# Changing a nanobody against a rhodanese-like protein

The target is a rhodanese-like domain-containing protein from a Chloroflexota bacterium.

Target sequence: MIQEVDLQRAKELIGEGIPIVDVREQRDYDSAHVPGAVHIPLNDILMDTSILPEGDILFVCNVGVTSRVASEMALAAGRANVYNMSDGTKGWVAEGNPVDSA

Starting nanobody sequence: DVQLVESGGGLVHPGGSLRLSCAASGRTLDLAIMGWFRQAPGKDREFVAAIILLFGSTYYADSVQGRFTISRDNDKNSVYLQMNSLKPEDTAVYYCAANEKGGTGFGTRSIKYWGRGTQVTVSS

A model of the two together, with the target as the first chain:
């Protein structure tokens, strides 16, 4: 099951400790990302889904499109539940939420 | 078991187009991902394109983005690769590939089913 989640629901999940995976390119991740997000580019996930964190995952990209593909790949690999942040990092920033940088 | 049969390869001039087909047969309801890899002489087999069958989402190698389009035929368990603006560096044997639900990804070591390949040659 892929659950499309808005920023409020994403914050609830993050507060509960869900692993956050940012699937963007290195440059985007280094510039600004959701605090606590680990960087696993979409291409790496497509090639080997075993590199993903255990359990349910919150996937993030810029606007929810690329992270949707990552979510679909995780389901195809047998994950029961995954979450896609539909507003992405751009929405997160636009709402004034904190970010980390590398 | 699943069998994959490729067709549509051939010789084409630079700038030309080809359409590859891959027909899947057997226990195809268990498939989750289908796609294409290619292998040029003396090189490793490399990813070209994939489609996630349940959702229809597609993904491409950077080298083919914007020139190649993967698609599927829901009724016939076939996938296609439309190759436009072909270049000499696209010359390779093209392999259809598929993996089942619960597989560990679409890397060459994770692929369960391979076709025998079809030759694409881009030459003046």

The site on the target is mostly helical. One side offers Leu42, Asn43 and the stretch from Leu46 to Ser50, while the other runs from Arg68 to Gly78, with Ile2 contributing from a strand. The nanobody meets it with its three binding loops, CDR1, CDR2 and CDR3, and framework residue Phe47. Residues are numbered sequentially along each chain, without an antibody numbering scheme.

All structures and binding effects here are computed, and none has been checked by experiment. Each round changes the binder, starting from the best design so far, called the baseline.

## p.Gly107Leu

What happens when a CDR3 glycine becomes leucine?

The change is predicted to destabilize the complex. Binder Gly107 makes a backbone hydrogen bond with target Met47. Leucine keeps it and adds packing against target Met47 and Asp48, while binder Phe106 gains a backbone bond to that methionine. These gains do not explain the result, though the loop may need glycine's flexibility. The starting design remains the baseline.

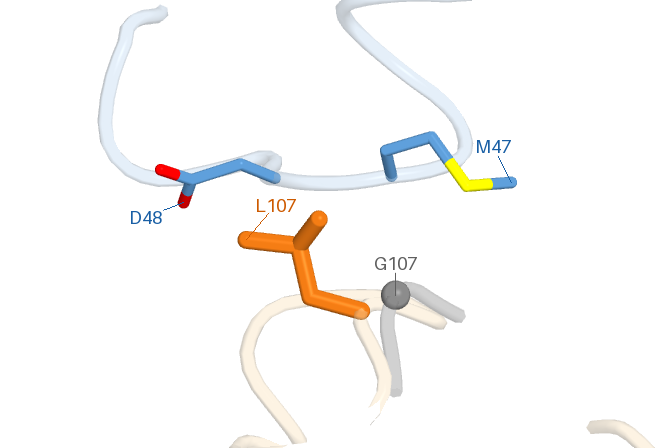
Binder change p.Gly107Leu is shown near Met47 and Asp48, with the old residue gray, the new side chain orange and target residues blue. Here and below, any dashes link polar atoms that lie close in one sampled model; the text follows the consensus of the predictions, so the two can differ.

## p.Ile33Val and p.Thr104Lys

How does a smaller CDR1 side chain fare alongside a lysine in CDR3?

By the model, this design is more likely to bind. Binder Val33 rests against target Met73, as isoleucine does. Binder Lys104 keeps the backbone pairing with target Thr49, though a further hydrogen bond to that residue is absent in this model. The contacts offer no clear reason for the gain, and neither change can be credited alone. Both enter the baseline.

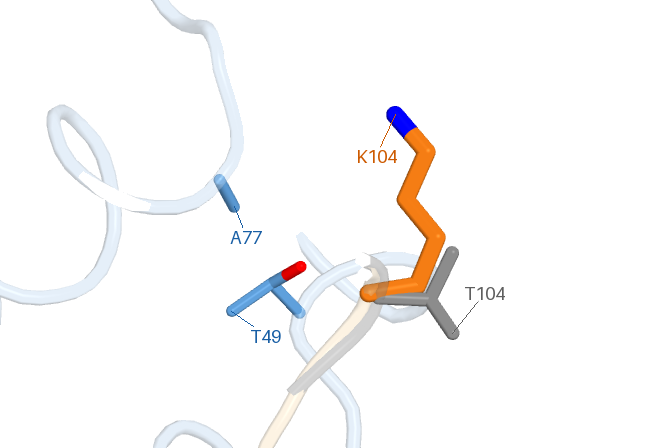
Binder change p.Thr104Lys is shown with target Thr49 and Ala77.

## p.Leu54Glu

Does replacing a CDR2 leucine with glutamate matter?

It is predicted to stabilize the complex, and it is carried forward. Neither residue at binder position 54 has a lasting contact with the target, so the interface does not explain this. A charged side chain may simply suit a spot facing water better than a hydrophobic one.

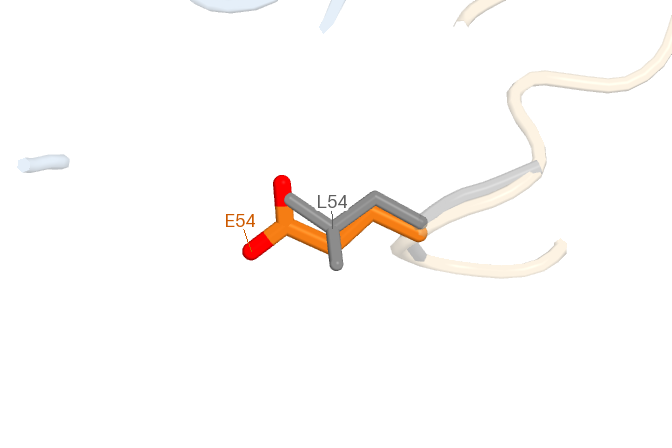
Binder change p.Leu54Glu is shown with no target residue near enough to draw.

## p.Gly105Tyr

What does an aromatic ring do in the middle of CDR3?

The model makes this design far less likely to bind, and the baseline stays. Binder Gly105 only brushes target Leu46 through Thr49 and Met73. Tyrosine lies against target Asp48 and Ser50, and binder Phe47 and Phe106 gain packing with target Leu46, but binder Val33 loses target Met73. Since its neighbors bond to the target's backbone, a side chain here may disturb a close fit.

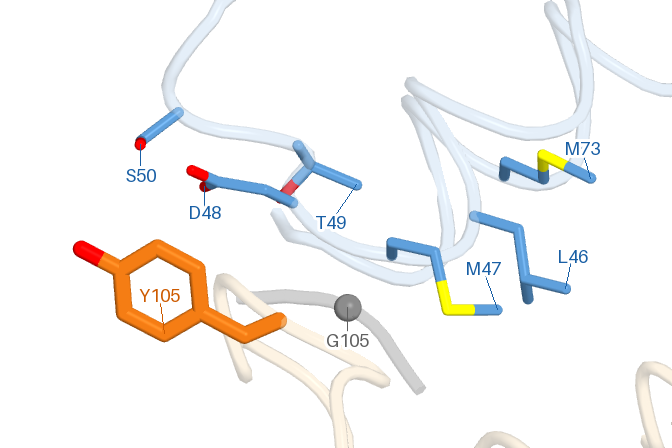
Binder change p.Gly105Tyr is shown with target Leu46 through Ser50 and Met73.

## p.Gly102Asn and p.Gly105Asn

What if two CDR3 glycines become asparagines?

The pair is predicted to destabilize the complex greatly and is dropped. In the baseline, binder Gly102 bonds backbone to backbone with target Ala76, and binder Gly105 grazes the surface. The changed nanobody cannot be placed reliably, so its contacts are unknown and either change could be responsible.

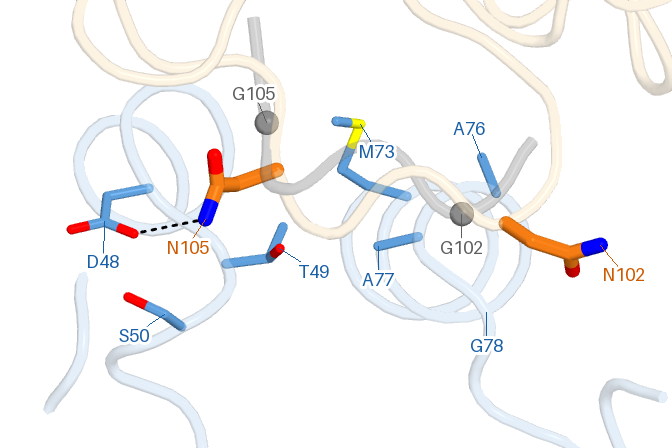
Binder changes p.Gly102Asn and p.Gly105Asn are shown with target residues including Thr49, Met73 and Ala76.

## p.Ile52Pro and p.Gly105Leu

How does a proline in CDR2 combine with a leucine in CDR3?

Binding becomes much less likely in the model, so neither is kept. Binder Ile52 normally sits against target Glu72 and Met73, and proline could remove that packing or distort the backbone. Leucine could crowd the place where binder Gly105 skims the target. With no dependable model of the new complex, both remain conjectures.

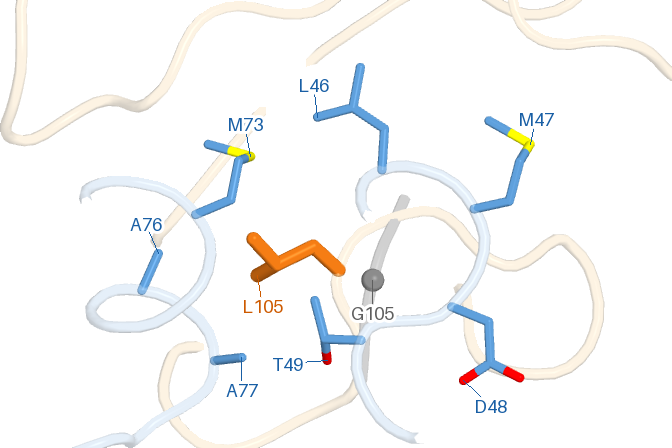
Binder change p.Gly105Leu is shown with target residues including Leu46, Thr49 and Met73.

## p.Gly105Phe and p.Gly107Pro

What follows from putting phenylalanine and proline into CDR3?

A large destabilization is predicted, and the baseline holds. Proline lacks a backbone NH and restricts the chain, which could upset the bond between binder Gly107 and target Met47. Phenylalanine adds bulk much as tyrosine does at binder position 105. The modelled arrangement is too uncertain to confirm either effect.

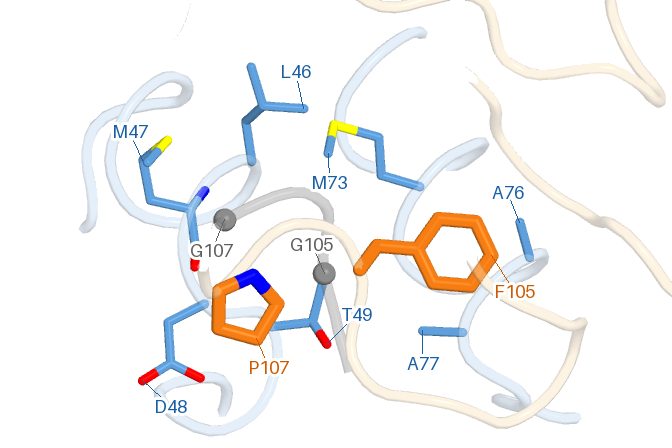
Binder changes p.Gly105Phe and p.Gly107Pro are shown with target residues including Met47, Asp48 and Met73.

## p.Ser57Asp and p.Gly105Asp

What is the effect of an aspartate in each of CDR2 and CDR3?

This design is far less likely to bind, by the model, and is set aside. Binder Ser57 hydrogen-bonds to target Glu72, and binder Gly105 lies near target Asp48, so both aspartates could meet a like charge. No trustworthy placement emerges to show this, and charge cannot explain the similar outcomes with neutral residues at position 105.

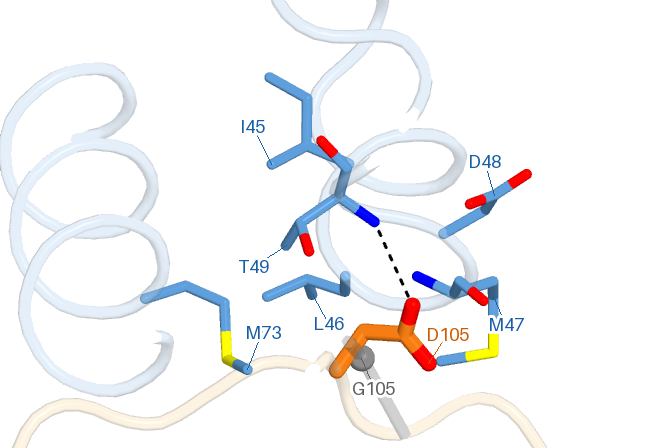
Binder change p.Gly105Asp is shown with target Ile45 through Thr49 and Met73.

## p.Ser57Asn and p.Gly105Gln

Do uncharged amides behave differently at the same positions?

They too are predicted to destabilize the complex severely, and are discarded. The binder's position is unresolved, so it is unclear whether its Asn57 inherits serine's bond to target Glu72. Every design replacing binder Gly105 fares much worse, which suggests that glycine itself matters, although only tyrosine is tested alone.

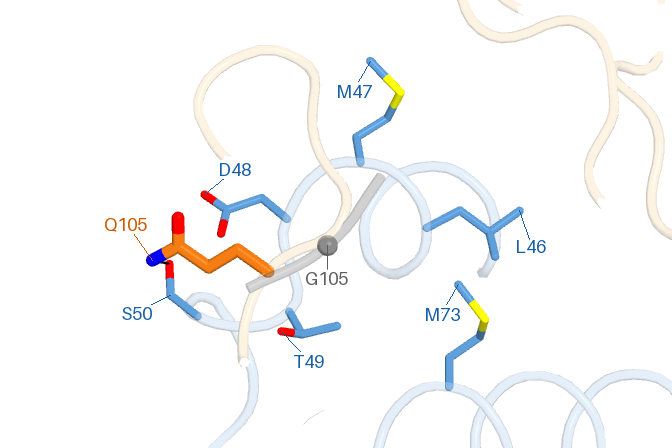
Binder change p.Gly105Gln is shown with target Leu46 through Ser50 and Met73.

## p.Leu31Asp and p.Lys104Arg

What comes of an aspartate in CDR1 and an arginine in CDR3?

The model rates the design less likely to bind, leaving the baseline in place. Binder position 31 makes no persistent contact before or after. Binder Arg104 retains lysine's backbone pairing with target Thr49 and adds hydrogen bonding to target Thr49 and Ser50. Those contacts do not account for the decline, which could stem from either change.

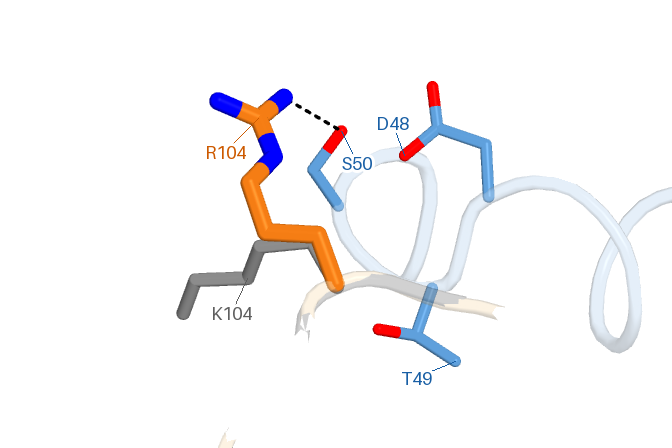
Binder change p.Lys104Arg is shown with target Asp48, Thr49 and Ser50.

## p.Tyr59Gln and p.Gly107Leu

How does leucine at 107 fare when a CDR2 tyrosine becomes glutamine?

Together they are predicted to destabilize the complex and are not retained. Binder Tyr59 covers target Leu42, Asn43 and Leu46 and hydrogen-bonds to the asparagine, whereas glutamine touches only the leucines. Binder Leu107 keeps the backbone bond to target Met47 and adds packing there. Binder Phe47 and Phe106 also gain contact with target Leu46, as does binder Ser57 with target Val69. Losing the asparagine contact may hurt, but p.Gly107Leu is already unfavorable alone.

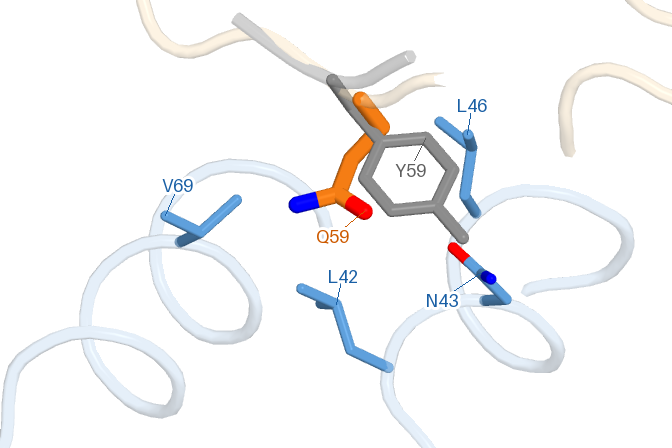
Binder change p.Tyr59Gln is shown with target Leu42, Asn43, Leu46 and Val69.

## p.Ala32Gly and p.Phe55Pro

What do a glycine in CDR1 and a proline in CDR2 bring?

They make binding less likely, according to the model, and the baseline stands. Binder Phe55 spans target Ile2, Glu72 and Leu75, while proline reaches only the glutamate. Binder Gly32 gives up alanine's faint touch on target Ala76. The lost hydrophobic packing plausibly outweighs a new backbone bond between binder Phe106 and target Met47, though the changes are not tested separately.

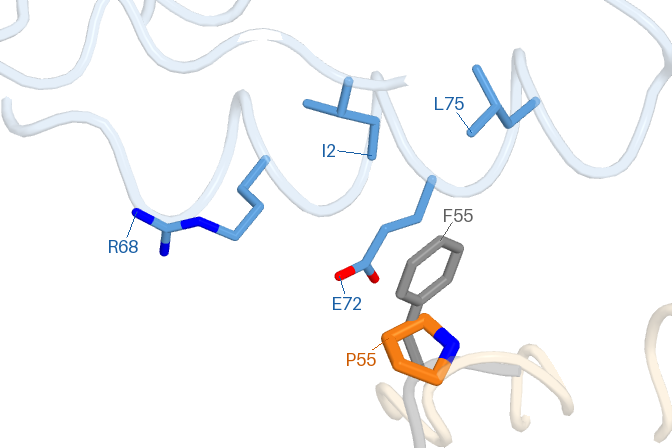
Binder change p.Phe55Pro is shown with target Ile2, Arg68, Glu72 and Leu75.

## p.Thr108Glu and p.Ser110Tyr

What happens with glutamate and tyrosine farther along CDR3?

The pair is predicted to stabilize the complex and joins the baseline. Binder Ser110 scarcely reaches target Met47, but tyrosine both leans on target Asp48 and hydrogen-bonds to it. The unchanged binder Arg109 gains a salt bridge to the same aspartate, while position 108 has no steady contact either way. Offering this acidic residue a hydrogen bond donor and a positive charge probably helps, although each change's share is unknown.

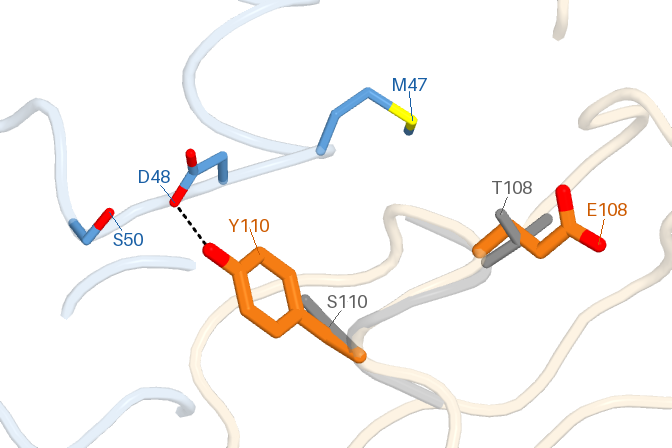
Binder changes p.Thr108Glu and p.Ser110Tyr are shown with target Met47, Asp48 and Ser50.

## p.Val33Phe

How does phenylalanine compare with valine in CDR1?

By the model, it leaves the nanobody less likely to bind, so valine stays. Binder Val33 contacts target Met73, and the ring keeps that contact while extending to target Ala76. The extra packing does not explain the outcome, though the ring may fit awkwardly against the helix.

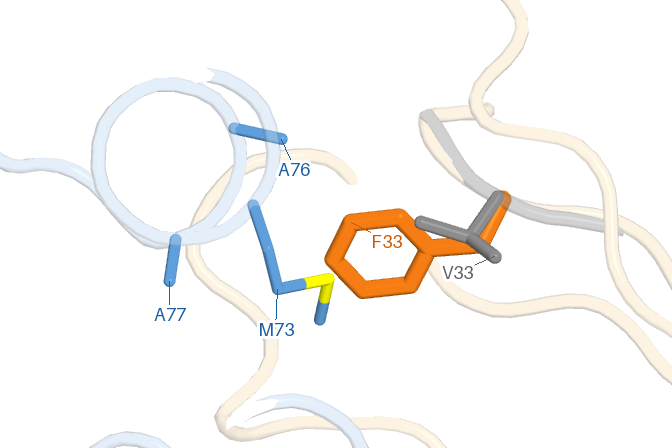
Binder change p.Val33Phe is shown with target Met73, Ala76 and Ala77.

## p.Gly103Tyr and p.Gly107Leu

What if tyrosine at 103 accompanies leucine at 107 in CDR3?

The prediction is a strongly destabilized complex, and both changes are dropped. Binder Gly103 lightly touches target Thr49, Ala76 and Ala77, whereas tyrosine presses on the alanines. Binder Leu107 again bonds to and lies against target Met47, and binder Phe106 gains a backbone bond there, but binder Val33 loses target Met73. The combined bulk may shift the loops, though tyrosine's own part is uncertain.

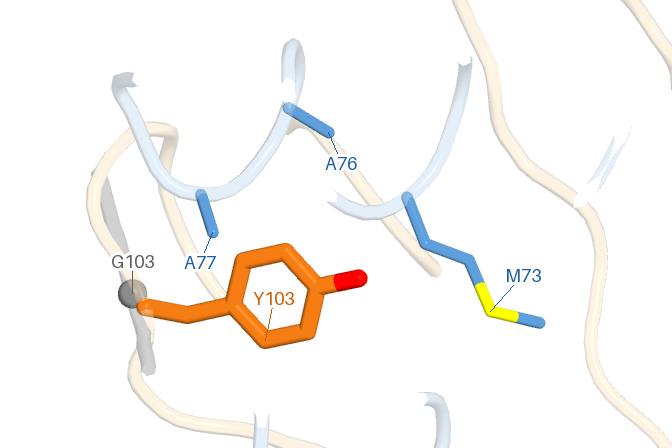
Binder change p.Gly103Tyr is shown with target Met73, Ala76 and Ala77.

## p.Ser57Glu and p.Gly107Ala

How do a glutamate in CDR2 and an alanine in CDR3 work together?

The design is less likely to bind in the model and is not adopted. Binder Glu57 trades serine's hydrogen bond to target Glu72 for a close, presumably repulsive contact between negative charges. Binder Ala107 keeps the backbone bond to target Met47 and adds packing. Binder Phe106 gains a backbone bond to that methionine, while binder Tyr59 loses target Leu42. Charge repulsion and the loss of glycine could each contribute.

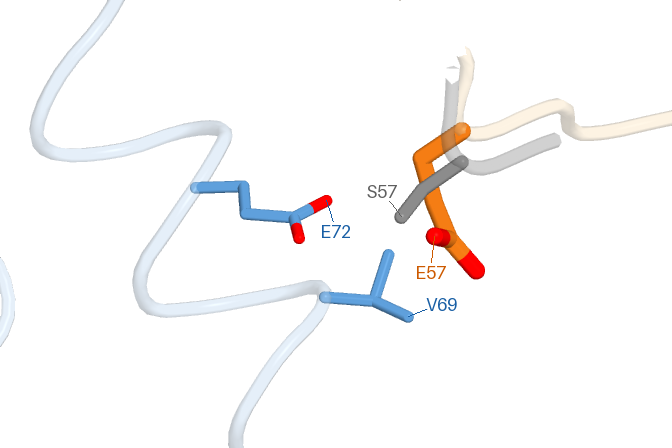
Binder change p.Ser57Glu is shown with target Val69 and Glu72.

## p.Ser57Arg and p.Gly103Lys

What does adding positive charge to CDR2 and CDR3 do?

Predicted stability is about the same, and the baseline is kept. Binder Arg57 replaces serine's hydrogen bond with a salt bridge to target Glu72 and lies against target Val69 and Glu72, but it also nears the positive target Arg68. Binder Tyr59 loses target Leu42 and Asn43 while gaining Met73. Binder Lys103, like glycine, makes only glancing contact. The gains and losses may cancel.

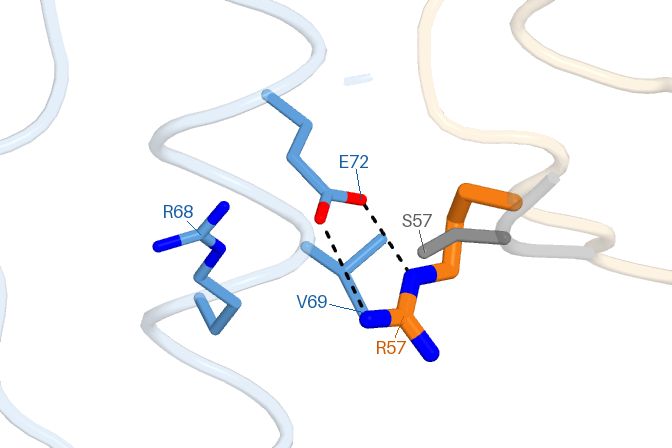
Binder change p.Ser57Arg is shown with target Arg68, Val69 and Glu72.

## p.Gly103Leu and p.Tyr110Phe

What results from making CDR3 more hydrophobic?

The model finds binding about as likely as before, so the baseline is unchanged. Binder Leu103 settles against target Met73 and Ala76, where glycine hardly meets the surface. Binder Phe110 still rests on target Asp48 but lacks the hydroxyl for tyrosine's hydrogen bond. The added packing may offset the lost bond, or both effects may be small.

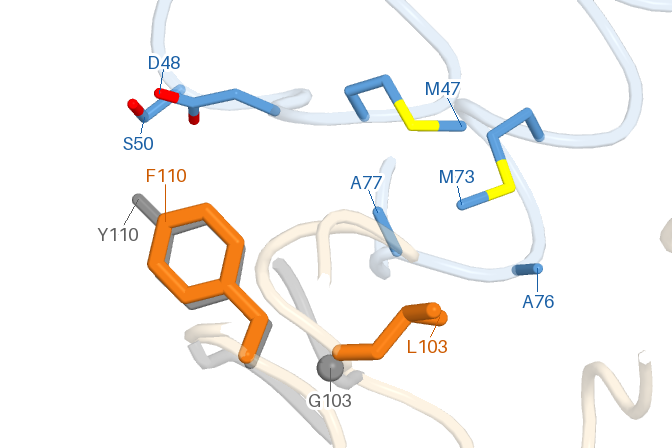
Binder changes p.Gly103Leu and p.Tyr110Phe are shown with target residues including Asp48, Met73 and Ala76.

## The resulting design

Which design comes out best?

It carries p.Ile33Val, p.Leu54Glu, p.Thr104Lys, p.Thr108Glu and p.Ser110Tyr, and by the model it is far more likely to bind than the starting nanobody. Its interface is predicted with confidence.

Final sequence: DVQLVESGGGLVHPGGSLRLSCAASGRTLDLAVMGWFRQAPGKDREFVAAIILEFGSTYYADSVQGRFTISRDNDKNSVYLQMNSLKPEDTAVYYCAANEKGGKGFGERYIKYWGRGTQVTVSS

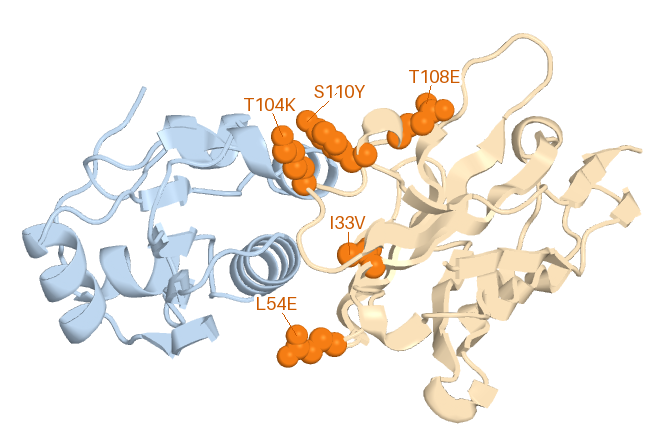
The whole final complex is shown with the target pale blue, the binder pale orange and side chains that differ from the start as orange spheres.

## What does this target want from a binder?

The predictions favor a CDR3 that lies backbone to backbone with the target: binder Gly102, Lys104, Phe106 and Gly107 bond to target Ala76, Thr49, Leu46 and Met47, respectively. They also favor a positive charge and an aromatic ring beside target Asp48, supplied by binder Arg109 and Tyr110.

Around this loop, the preferred design has compact hydrophobic side chains, binder Val33 and Ile52, on target Met73. Aromatic rings cover the other patches, with binder Phe47 on target Met47, binder Phe55 on target Ile2, Glu72 and Leu75, and binder Tyr59 on target Leu42, Asn43 and Leu46. A small hydrogen bond donor, binder Ser57, suits target Glu72, and glutamate is preferred to leucine at binder position 54, outside the contacts.

Above all, the predictions argue against replacing binder Gly105. They also disfavor replacing Gly107 or putting phenylalanine at position 33 and, on the weaker evidence of paired changes, placing an acid at 57 or removing the rings at 55 and 59. Added contacts alone are a poor guide here, since several designs gain them and are still predicted to be less likely to bind.